User: The target is LOB domain-containing protein 23 from Arabidopsis thaliana.

Target sequence: MNPKRCAACKYLRRRCPKDCVFSPYFPPNDPQKFACVHRIYGAGNVSKMLQQLPDQTRAEAVESLCFEAKCRVDDPVYGCVGIIHLLKTQIQKTQNELAKTQAEIAVAQTKLSQTHISDFM

Starting minibinder: MKERFEEIWRKNFGIDPDDIFDALKSGREEDIEKGREFSERLMRDAVKSKSGIEDYIKFLKFAKDIAEL

In silico complex, binder last:
Amino acid sequence: MNPKRCAACKYLRRRCPKDCVFSPYFPPNDPQKFACVHRIYGAGNVSKMLQQLPDQTRAEAVESLCFEAKCRVDDPVYGCVGIIHLLKTQIQKTQNELAKTQAEIAVAQTKLSQTHISDFM
Amino acid sequence: MKERFEEIWRKNFGIDPDDIFDALKSGREEDIEKGREFSERLMRDAVKSKSGIEDYIKFLKFAKDIAEL
Repeated sequence: MNPKRCAACKYLRRRCPKDCVFSPYFPPNDPQKFACVHRIYGAGNVSKMLQQLPDQTRAEAVESLCFEAKCRVDDPVYGCVGIIHLLKTQIQKTQNELAKTQAEIAVAQTKLSQTHISDFM
Repeated sequence: MKERFEEIWRKNFGIDPDDIFDALKSGREEDIEKGREFSERLMRDAVKSKSGIEDYIKFLKFAKDIAEL
């Protein structure tokens, strides 16, 4: 008798049914994985989403949902949109700093060439 | 990197990424709100249909890939 429930069914206080939609993706040794997803989506919504997906795509879908759920624990309003926004802002800032530095180098190189020529004349 | 992201986004979402990309990169609060509204719409649609679920997962997958770059 091995009635060890997956983390989802343990959280929901039920037996794992045959062909439990959660069991392959929410092992009992990582209870926080399901807790985060349940907090954001609820078990019914997650089950509905997974049941409509082909089996071979469900593992990646669970990891994507877990990612968003973790983001929403840290940033309830924006979730992963907040991370995308932050990263895009940092990329733009870095690109602007690079362009500024390249322009400063070009100006300095022009001044060095003009000074070098002037010194010989 | 910018042009590669826009190409992948358009191919997978069928949305003009300049509208979403500009809203997300501006740093202004109202533009991040457009991104929030977009993601909330995808989440709502995910519980309505298989295609909604597939679109939502595609969005989250690309967001996850971007965050891990």

All structures and binding effects here are computed predictions, not experimental measurements. What happens with the binder changes F21N and A67F?

Advisor: Computed binding stays about level, so the starting sequence remains the working design. In binder helix 2, N21 replaces a nonpolar contact with target K88 by a hydrogen bond. In helix 4, the new phenylalanine keeps alanine's contact with target F67 and also reaches I83. The changes may be individually neutral or may cancel.

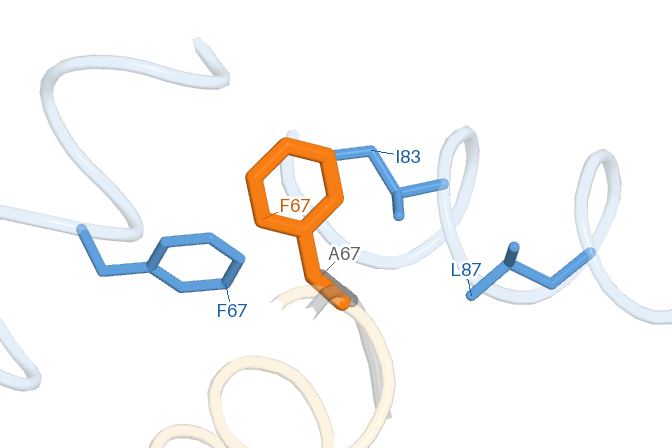
A67F is shown near target F67, I83 and L87, with the old side chain gray, the new one orange and target residues blue. Each close-up shows one of several predicted models, with close polar atoms joined by dashes; the discussion ignores those that don't recur across predictions.

User: What about A23Y with I32M?

Advisor: The calculation has no real preference, and neither change is kept. Binder position 23, in helix 2, has no lasting target contact with either side chain. In helix 3, M32 lies against target Y78 and H85 as isoleucine does, suggesting that one medium-sized hydrophobic residue can stand in for another.

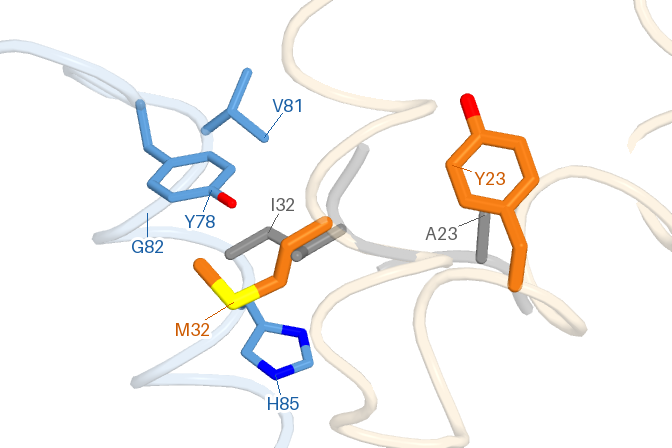
I32M and A23Y are shown with target Y78, V81, G82 and H85.

User: How do K64V and A67W fare?

Advisor: They are predicted to diminish binding and are dropped. Both helix 4 positions still meet target F67, and W67 extends to I83, but binder K61 no longer rests against target E60. Valine's poor fit to helices or tryptophan's bulk could be responsible; this variant cannot separate them.

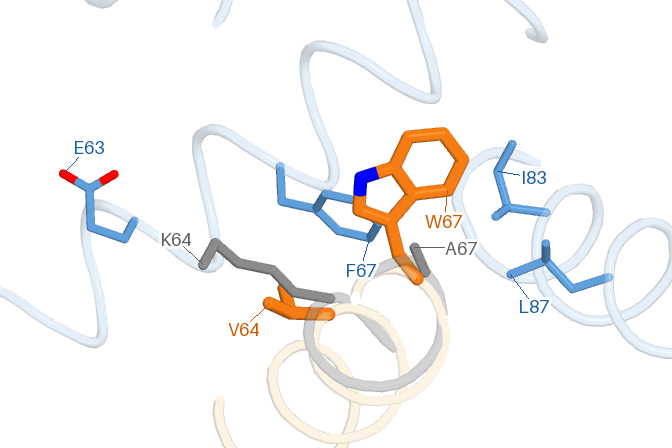
A67W and K64V appear beside target E63, F67, I83 and L87.

User: And E33M together with A67L?

Advisor: The modelled interaction gets weaker, so the working design stands. Binder position 33, in helix 3, only grazes target Y78 before and after. L67 adds target I83 and I84 to its contact with F67, while binder A63 loses I84. Leucine may crowd its neighbor, although removing the glutamate could also matter.

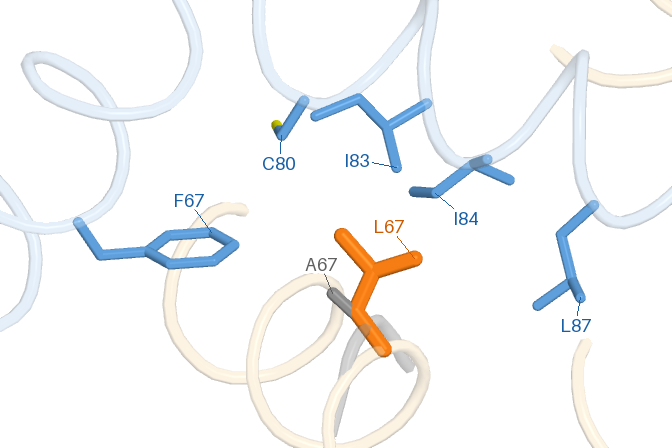
A67L is drawn with target F67, C80, I83, I84 and L87.

User: What do F5I and M43E do?

Advisor: Computed binding goes up, and this variant becomes the working design. In binder helix 3, E43 preserves methionine's contact with target Y41 and adds a salt bridge to the positively charged R72. Nearby, binder A46 and V47 settle against target M49. Position 5, in helix 1, has no stable target contact either way, but could influence how the binder's helices fit together. The salt bridge is a tempting explanation, yet neither change can be credited alone.

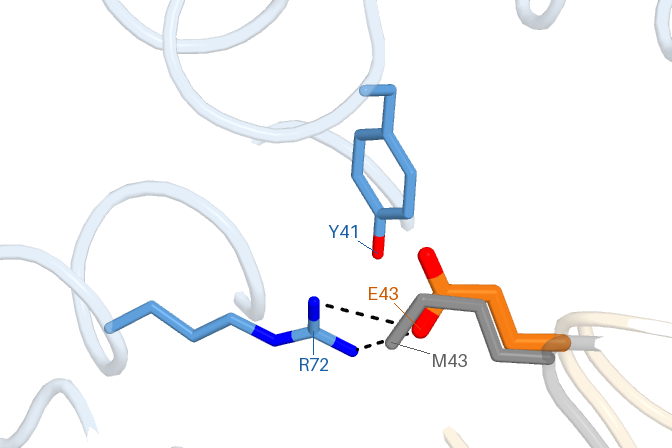
M43E is shown with target Y41 and R72.

User: From there, what about L24W and E43W?

Advisor: This pair is slightly disfavored by the calculation and is not kept. In helix 2, W24 retains leucine's contacts with target I84 and K88. W43 still meets target Y41 and spreads to N45 and M49, but gives up the R72 salt bridge. Larger rings here apparently bring no net benefit.

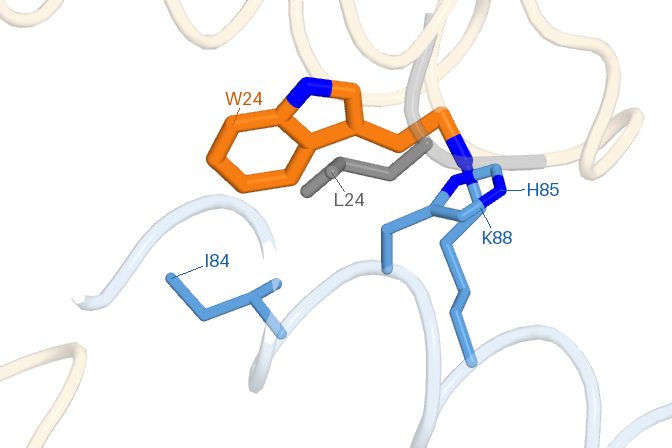
L24W appears alongside target I84, H85 and K88.

User: What does L69Q do by itself?

Advisor: Computed binding goes down, so leucine stays. This last binder residue sits in a loop with no persistent target contact, and glutamine merely brushes target K88. Elsewhere, binder L24 loses target I84, and the backbone hydrogen bonds linking L24 and K25 to target K88 disappear. The cost may therefore be indirect, through the positioning of helix 2.

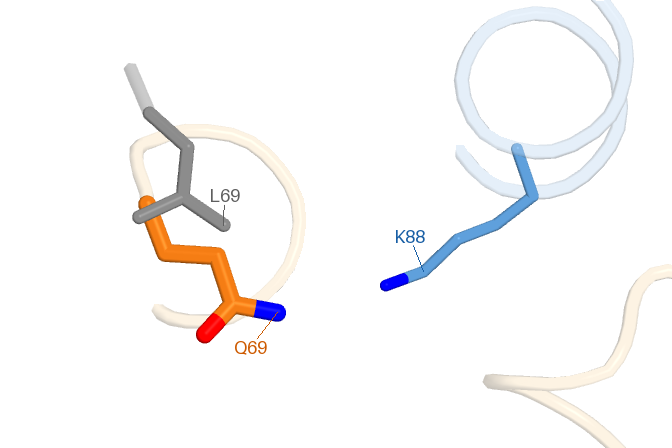
L69Q is drawn with target K88.

User: How about I32L?

Advisor: Predicted binding is essentially unchanged, and the working design keeps I32. Leucine, equal in size but differently branched, holds on to target Y78 and H85 and adds V81. Binder helix 2 meanwhile loses contacts with target I84 and K88, which may offset that gain.

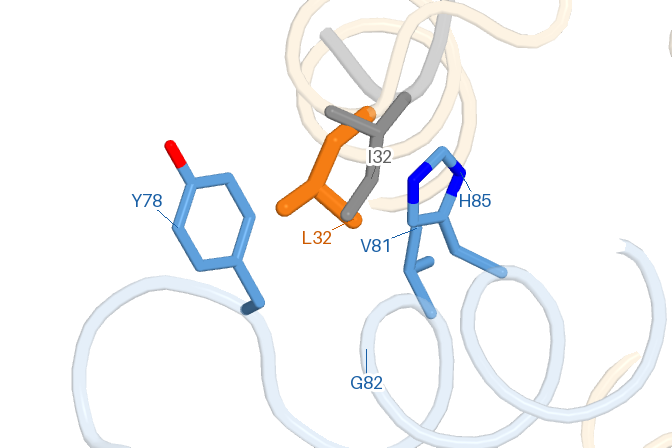
I32L is shown among target Y78, V81, G82 and H85.

User: And if I32L comes with D65E?

Advisor: The modelled interaction again holds steady, so neither is adopted. Binder L32 touches target Y78, V81 and H85. Position 65, in helix 4, keeps its negative charge and still has no regular target partner, consistent with a small effect.

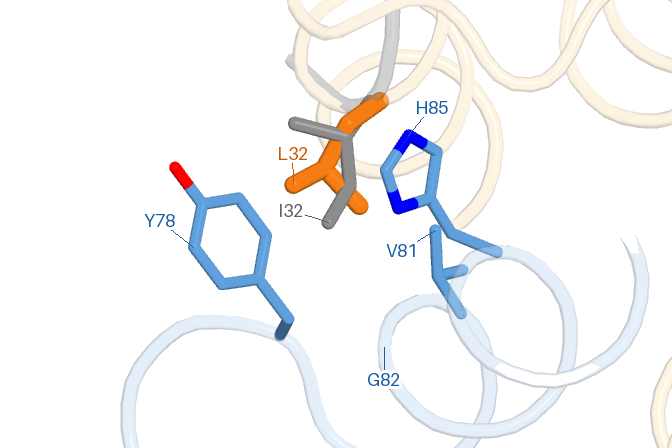
This variant's I32L is pictured with target Y78, V81, G82 and H85.

User: What is the result for K25M?

Advisor: Computed binding hardly moves, leaving K25 in place. This helix 2 position keeps its backbone hydrogen bond with target K88, and methionine also leans against that lysine. Removing a positive charge beside another seems reasonable, but other contacts are traded: binder S26 gains a backbone hydrogen bond with target K88 as L24 loses its own.

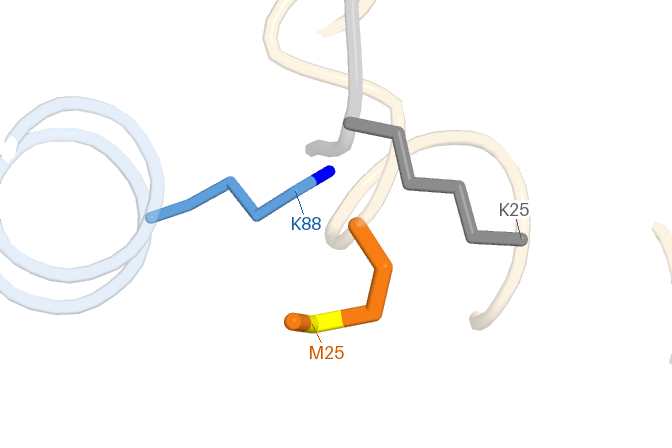
K25M appears next to target K88.

User: What about A67Y alone?

Advisor: It is about neutral in the calculation and is not carried forward. In the working design, A67 touches target F67 and I83; tyrosine also reaches L87, while helix 2 loses contacts with target I84 and K88. A large ring thus seems tolerated here, so size alone at position 67 does not explain the tryptophan and leucine variants.

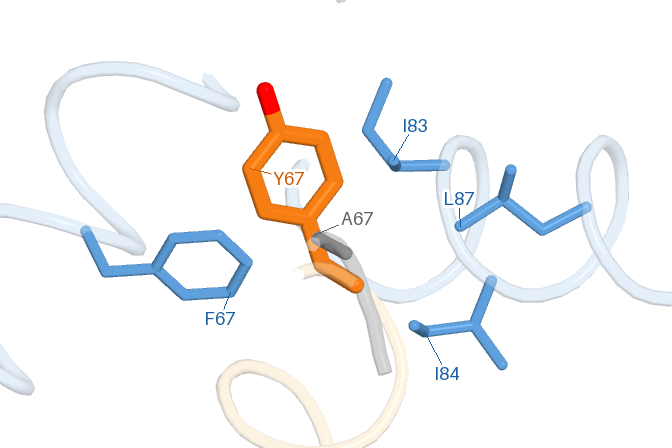
A67Y is displayed with target F67, I83, I84 and L87.

User: How does I32L do alongside S39H?

Advisor: Predicted binding remains much the same, and so the working design stays. In helix 3, S39 only skims target E68 and V81, whereas histidine sits against both and hydrogen bonds to E68 and R72. L32 again adds target V81. Losses elsewhere, including the hydrogen bond from binder E33 to target Y78, may balance these additions.

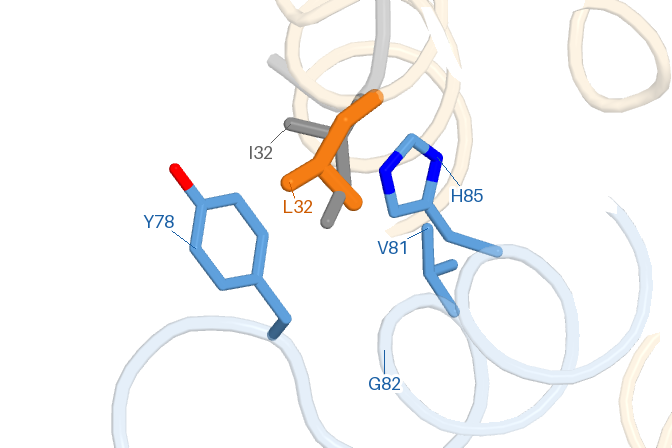
The I32L change is seen with target Y78, V81, G82 and H85.

User: What happens with I32W and K48Q?

Advisor: The calculation disfavors them, and both are discarded. W32 keeps target Y78 and H85, reaches G82 and hydrogen bonds to H85, but binder helix 2 loses contacts with target I84 and K88. Binder position 48, in helix 3, stays at the fringe of target Q52. Tryptophan may be too bulky for its site, though its effect is not isolated.

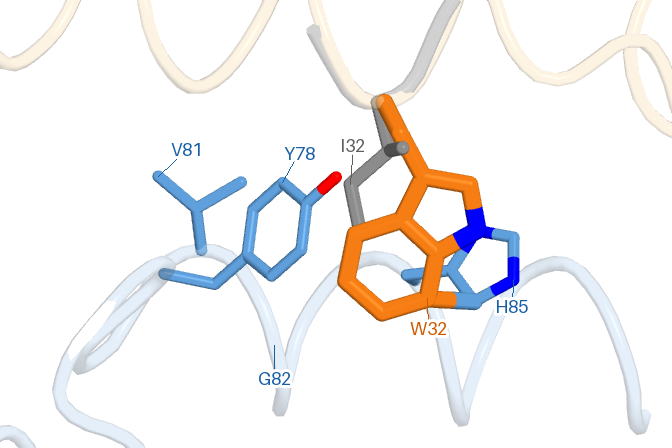
I32W is drawn beside target Y78, V81, G82 and H85.

User: What about K25M combined with E43M?

Advisor: Together they are predicted to boost binding, and both join F5I in the working design. M25 loses the backbone hydrogen bond and only lightly meets target I84 and K88. Position 43 returns to its original methionine, still against target Y41, and the salt bridge to target R72 passes to binder E40.

K25M alone is neutral, which points to the restored methionine or to the combination. Perhaps E40 serves R72 well enough without a second acid nearby. This also cautions against crediting the earlier gain to the E43 salt bridge.

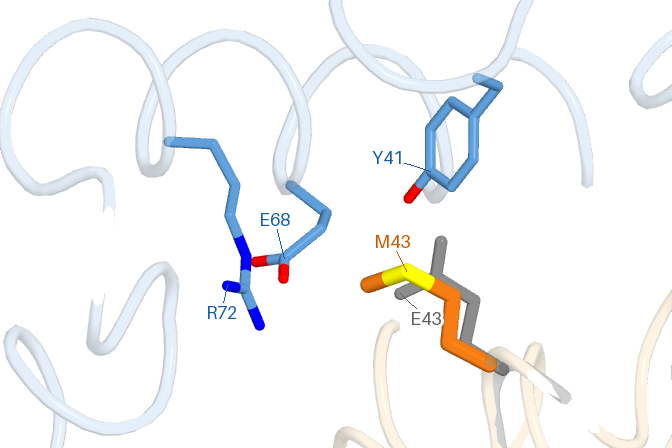
E43M is shown with target Y41, E68 and R72.

User: What does I32L do in this working design?

Advisor: The modelled interaction gets slightly stronger, and L32 is kept. It touches target Y78 and H85 just as isoleucine does, while binder S39 gains a hydrogen bond to target R72. Leucine generally suits helices better and may subtly adjust helix 3. Since the same change is neutral earlier, its small benefit appears to depend on the surrounding sequence.

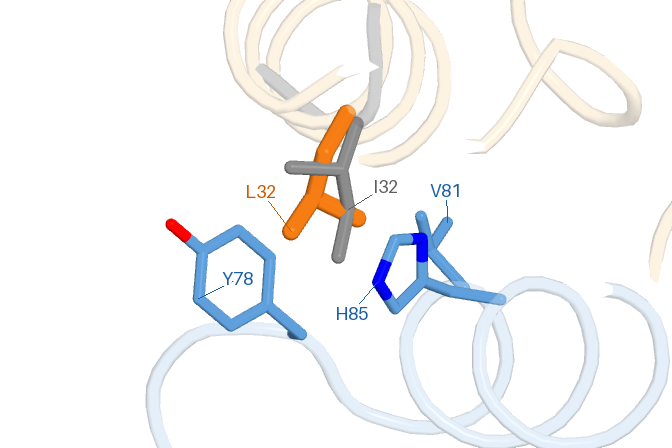
I32L appears with target Y78, V81 and H85.

User: And L32A with E40A?

Advisor: Computed binding goes down sharply, so both are rejected. A32 still reaches target H85 but loses Y78, and A40 cannot form the salt bridge to target R72. Binder S39 also loses its hydrogen bond to that arginine, and L24 leaves target V81 and I84. Stripping both hydrophobic contact and charge pairing from helix 3 plausibly explains the drop, though each change's share is unknown.

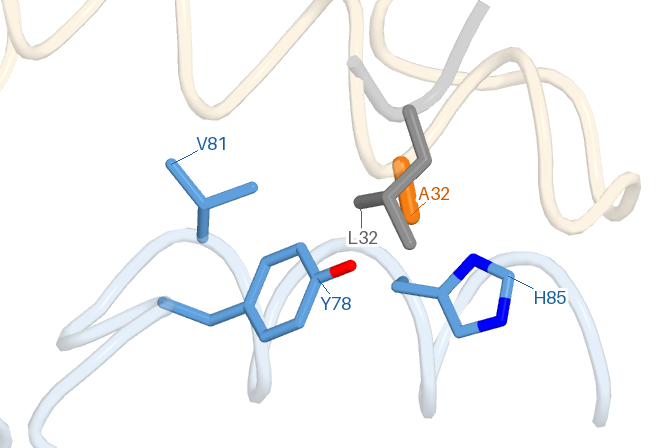
L32A is pictured near target Y78, V81 and H85.

User: How does the binder change K48T fare?

Advisor: It makes little difference to predicted binding, and lysine is retained. Either side chain has only a glancing contact with target Q52. Binder S39 and E40 lose their links to target R72 without an evident penalty, suggesting that those polar contacts are not indispensable.

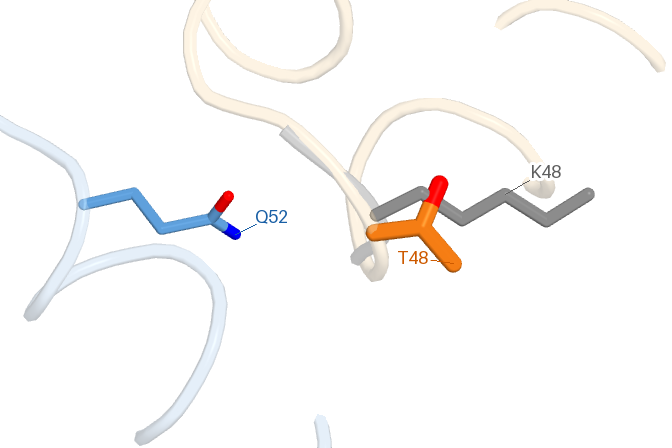
K48T is shown beside target Q52.

User: What about K2E and K64R?

Advisor: The modelled interaction gets much weaker, and neither is kept. Binder position 2, in helix 1, has no settled target contact in either form. R64 maintains lysine's contact with target F67, adds E63 and forms a salt bridge to E60. Elsewhere, binder M1, S39 and A46 lose target I91, R72 and M49, respectively. These contacts do not clearly explain so large a drop, and either change could be responsible.

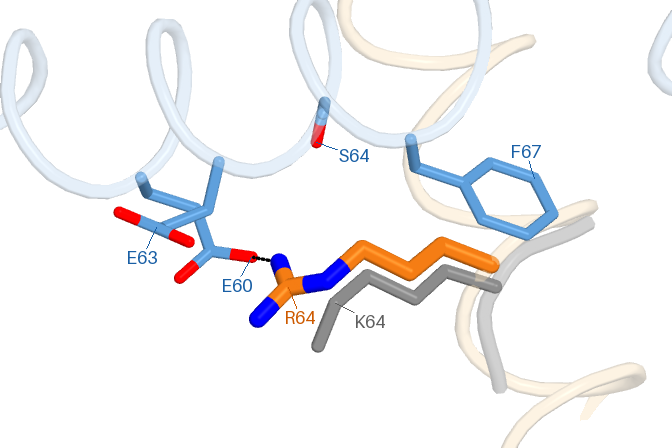
K64R is drawn with target E60, E63, S64 and F67.

User: What does S39L do?

Advisor: Computed binding is about the same, so serine stays. Leucine exchanges the hydrogen bond to target R72 for hydrophobic contact with C80 and V81, while binder M43 and A46 lose target Y41 and M49. Position 39 seems to border both polar and nonpolar surface and to accept either chemistry.

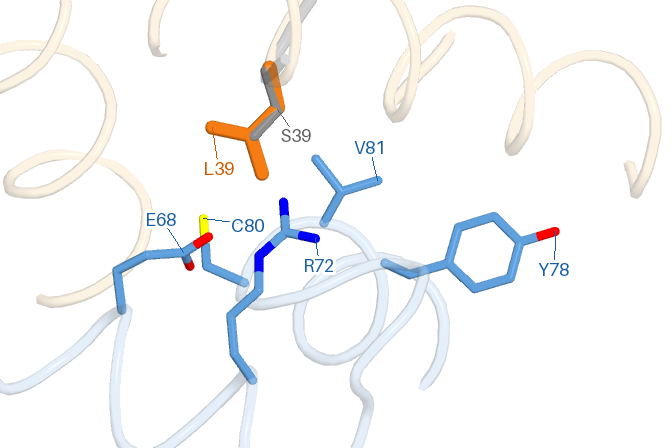
S39L appears among target E68, R72, Y78, C80 and V81.

User: Which design comes out best overall?

Advisor: The working design with F5I, K25M and I32L, which the calculation strongly favors over the start. Its interface is predicted with confidence.

Final sequence: MKERIEEIWRKNFGIDPDDIFDALMSGREEDLEKGREFSERLMRDAVKSKSGIEDYIKFLKFAKDIAEL

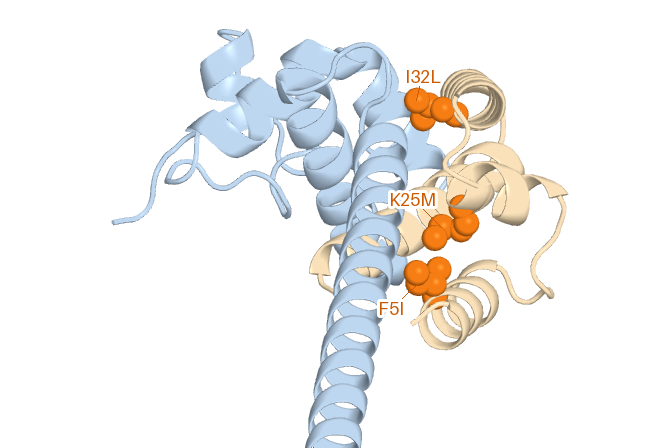
The whole final complex is shown with the target pale blue, the binder pale orange and side chains that differ from the start as orange spheres.

User: What does this target want from a binder?

Advisor: The predictions favor a largely hydrophobic face with polar partners for the target's charges. In binder helix 4, I53, Y56, I57 and L60 cover the target surface around M49, L53 and L65, with Y56 hydrogen bonding to target Y41. Binder F59, F62, A63 and I66 cover the patch formed by target C80, V81, I84 and L87, and K61 pairs with target E60. These positions are never varied, so their importance is inferred from the structure.

Among the varied binder positions, the predictions favor medium-sized hydrophobic residues: leucine at 32 against target Y78 and H85, leucine at 24 against V81 and I84, and methionines together at 25 and 43 against K88 and Y41. Glutamate at 40 complements target R72, while position 39 is permissive. Isoleucine at 5 belongs to the favored combination, and leucine at 69 is preferred to glutamine, although neither steadily touches the target.

The calculation argues most strongly against L32A with E40A and K2E with K64R. It also disfavors every variant that introduces tryptophan, always alongside another change, and no variant enlarging A67 comes out ahead. Extra contacts at one position often come with losses elsewhere, so the predictions favor side chains that fit while preserving the rest of the interface.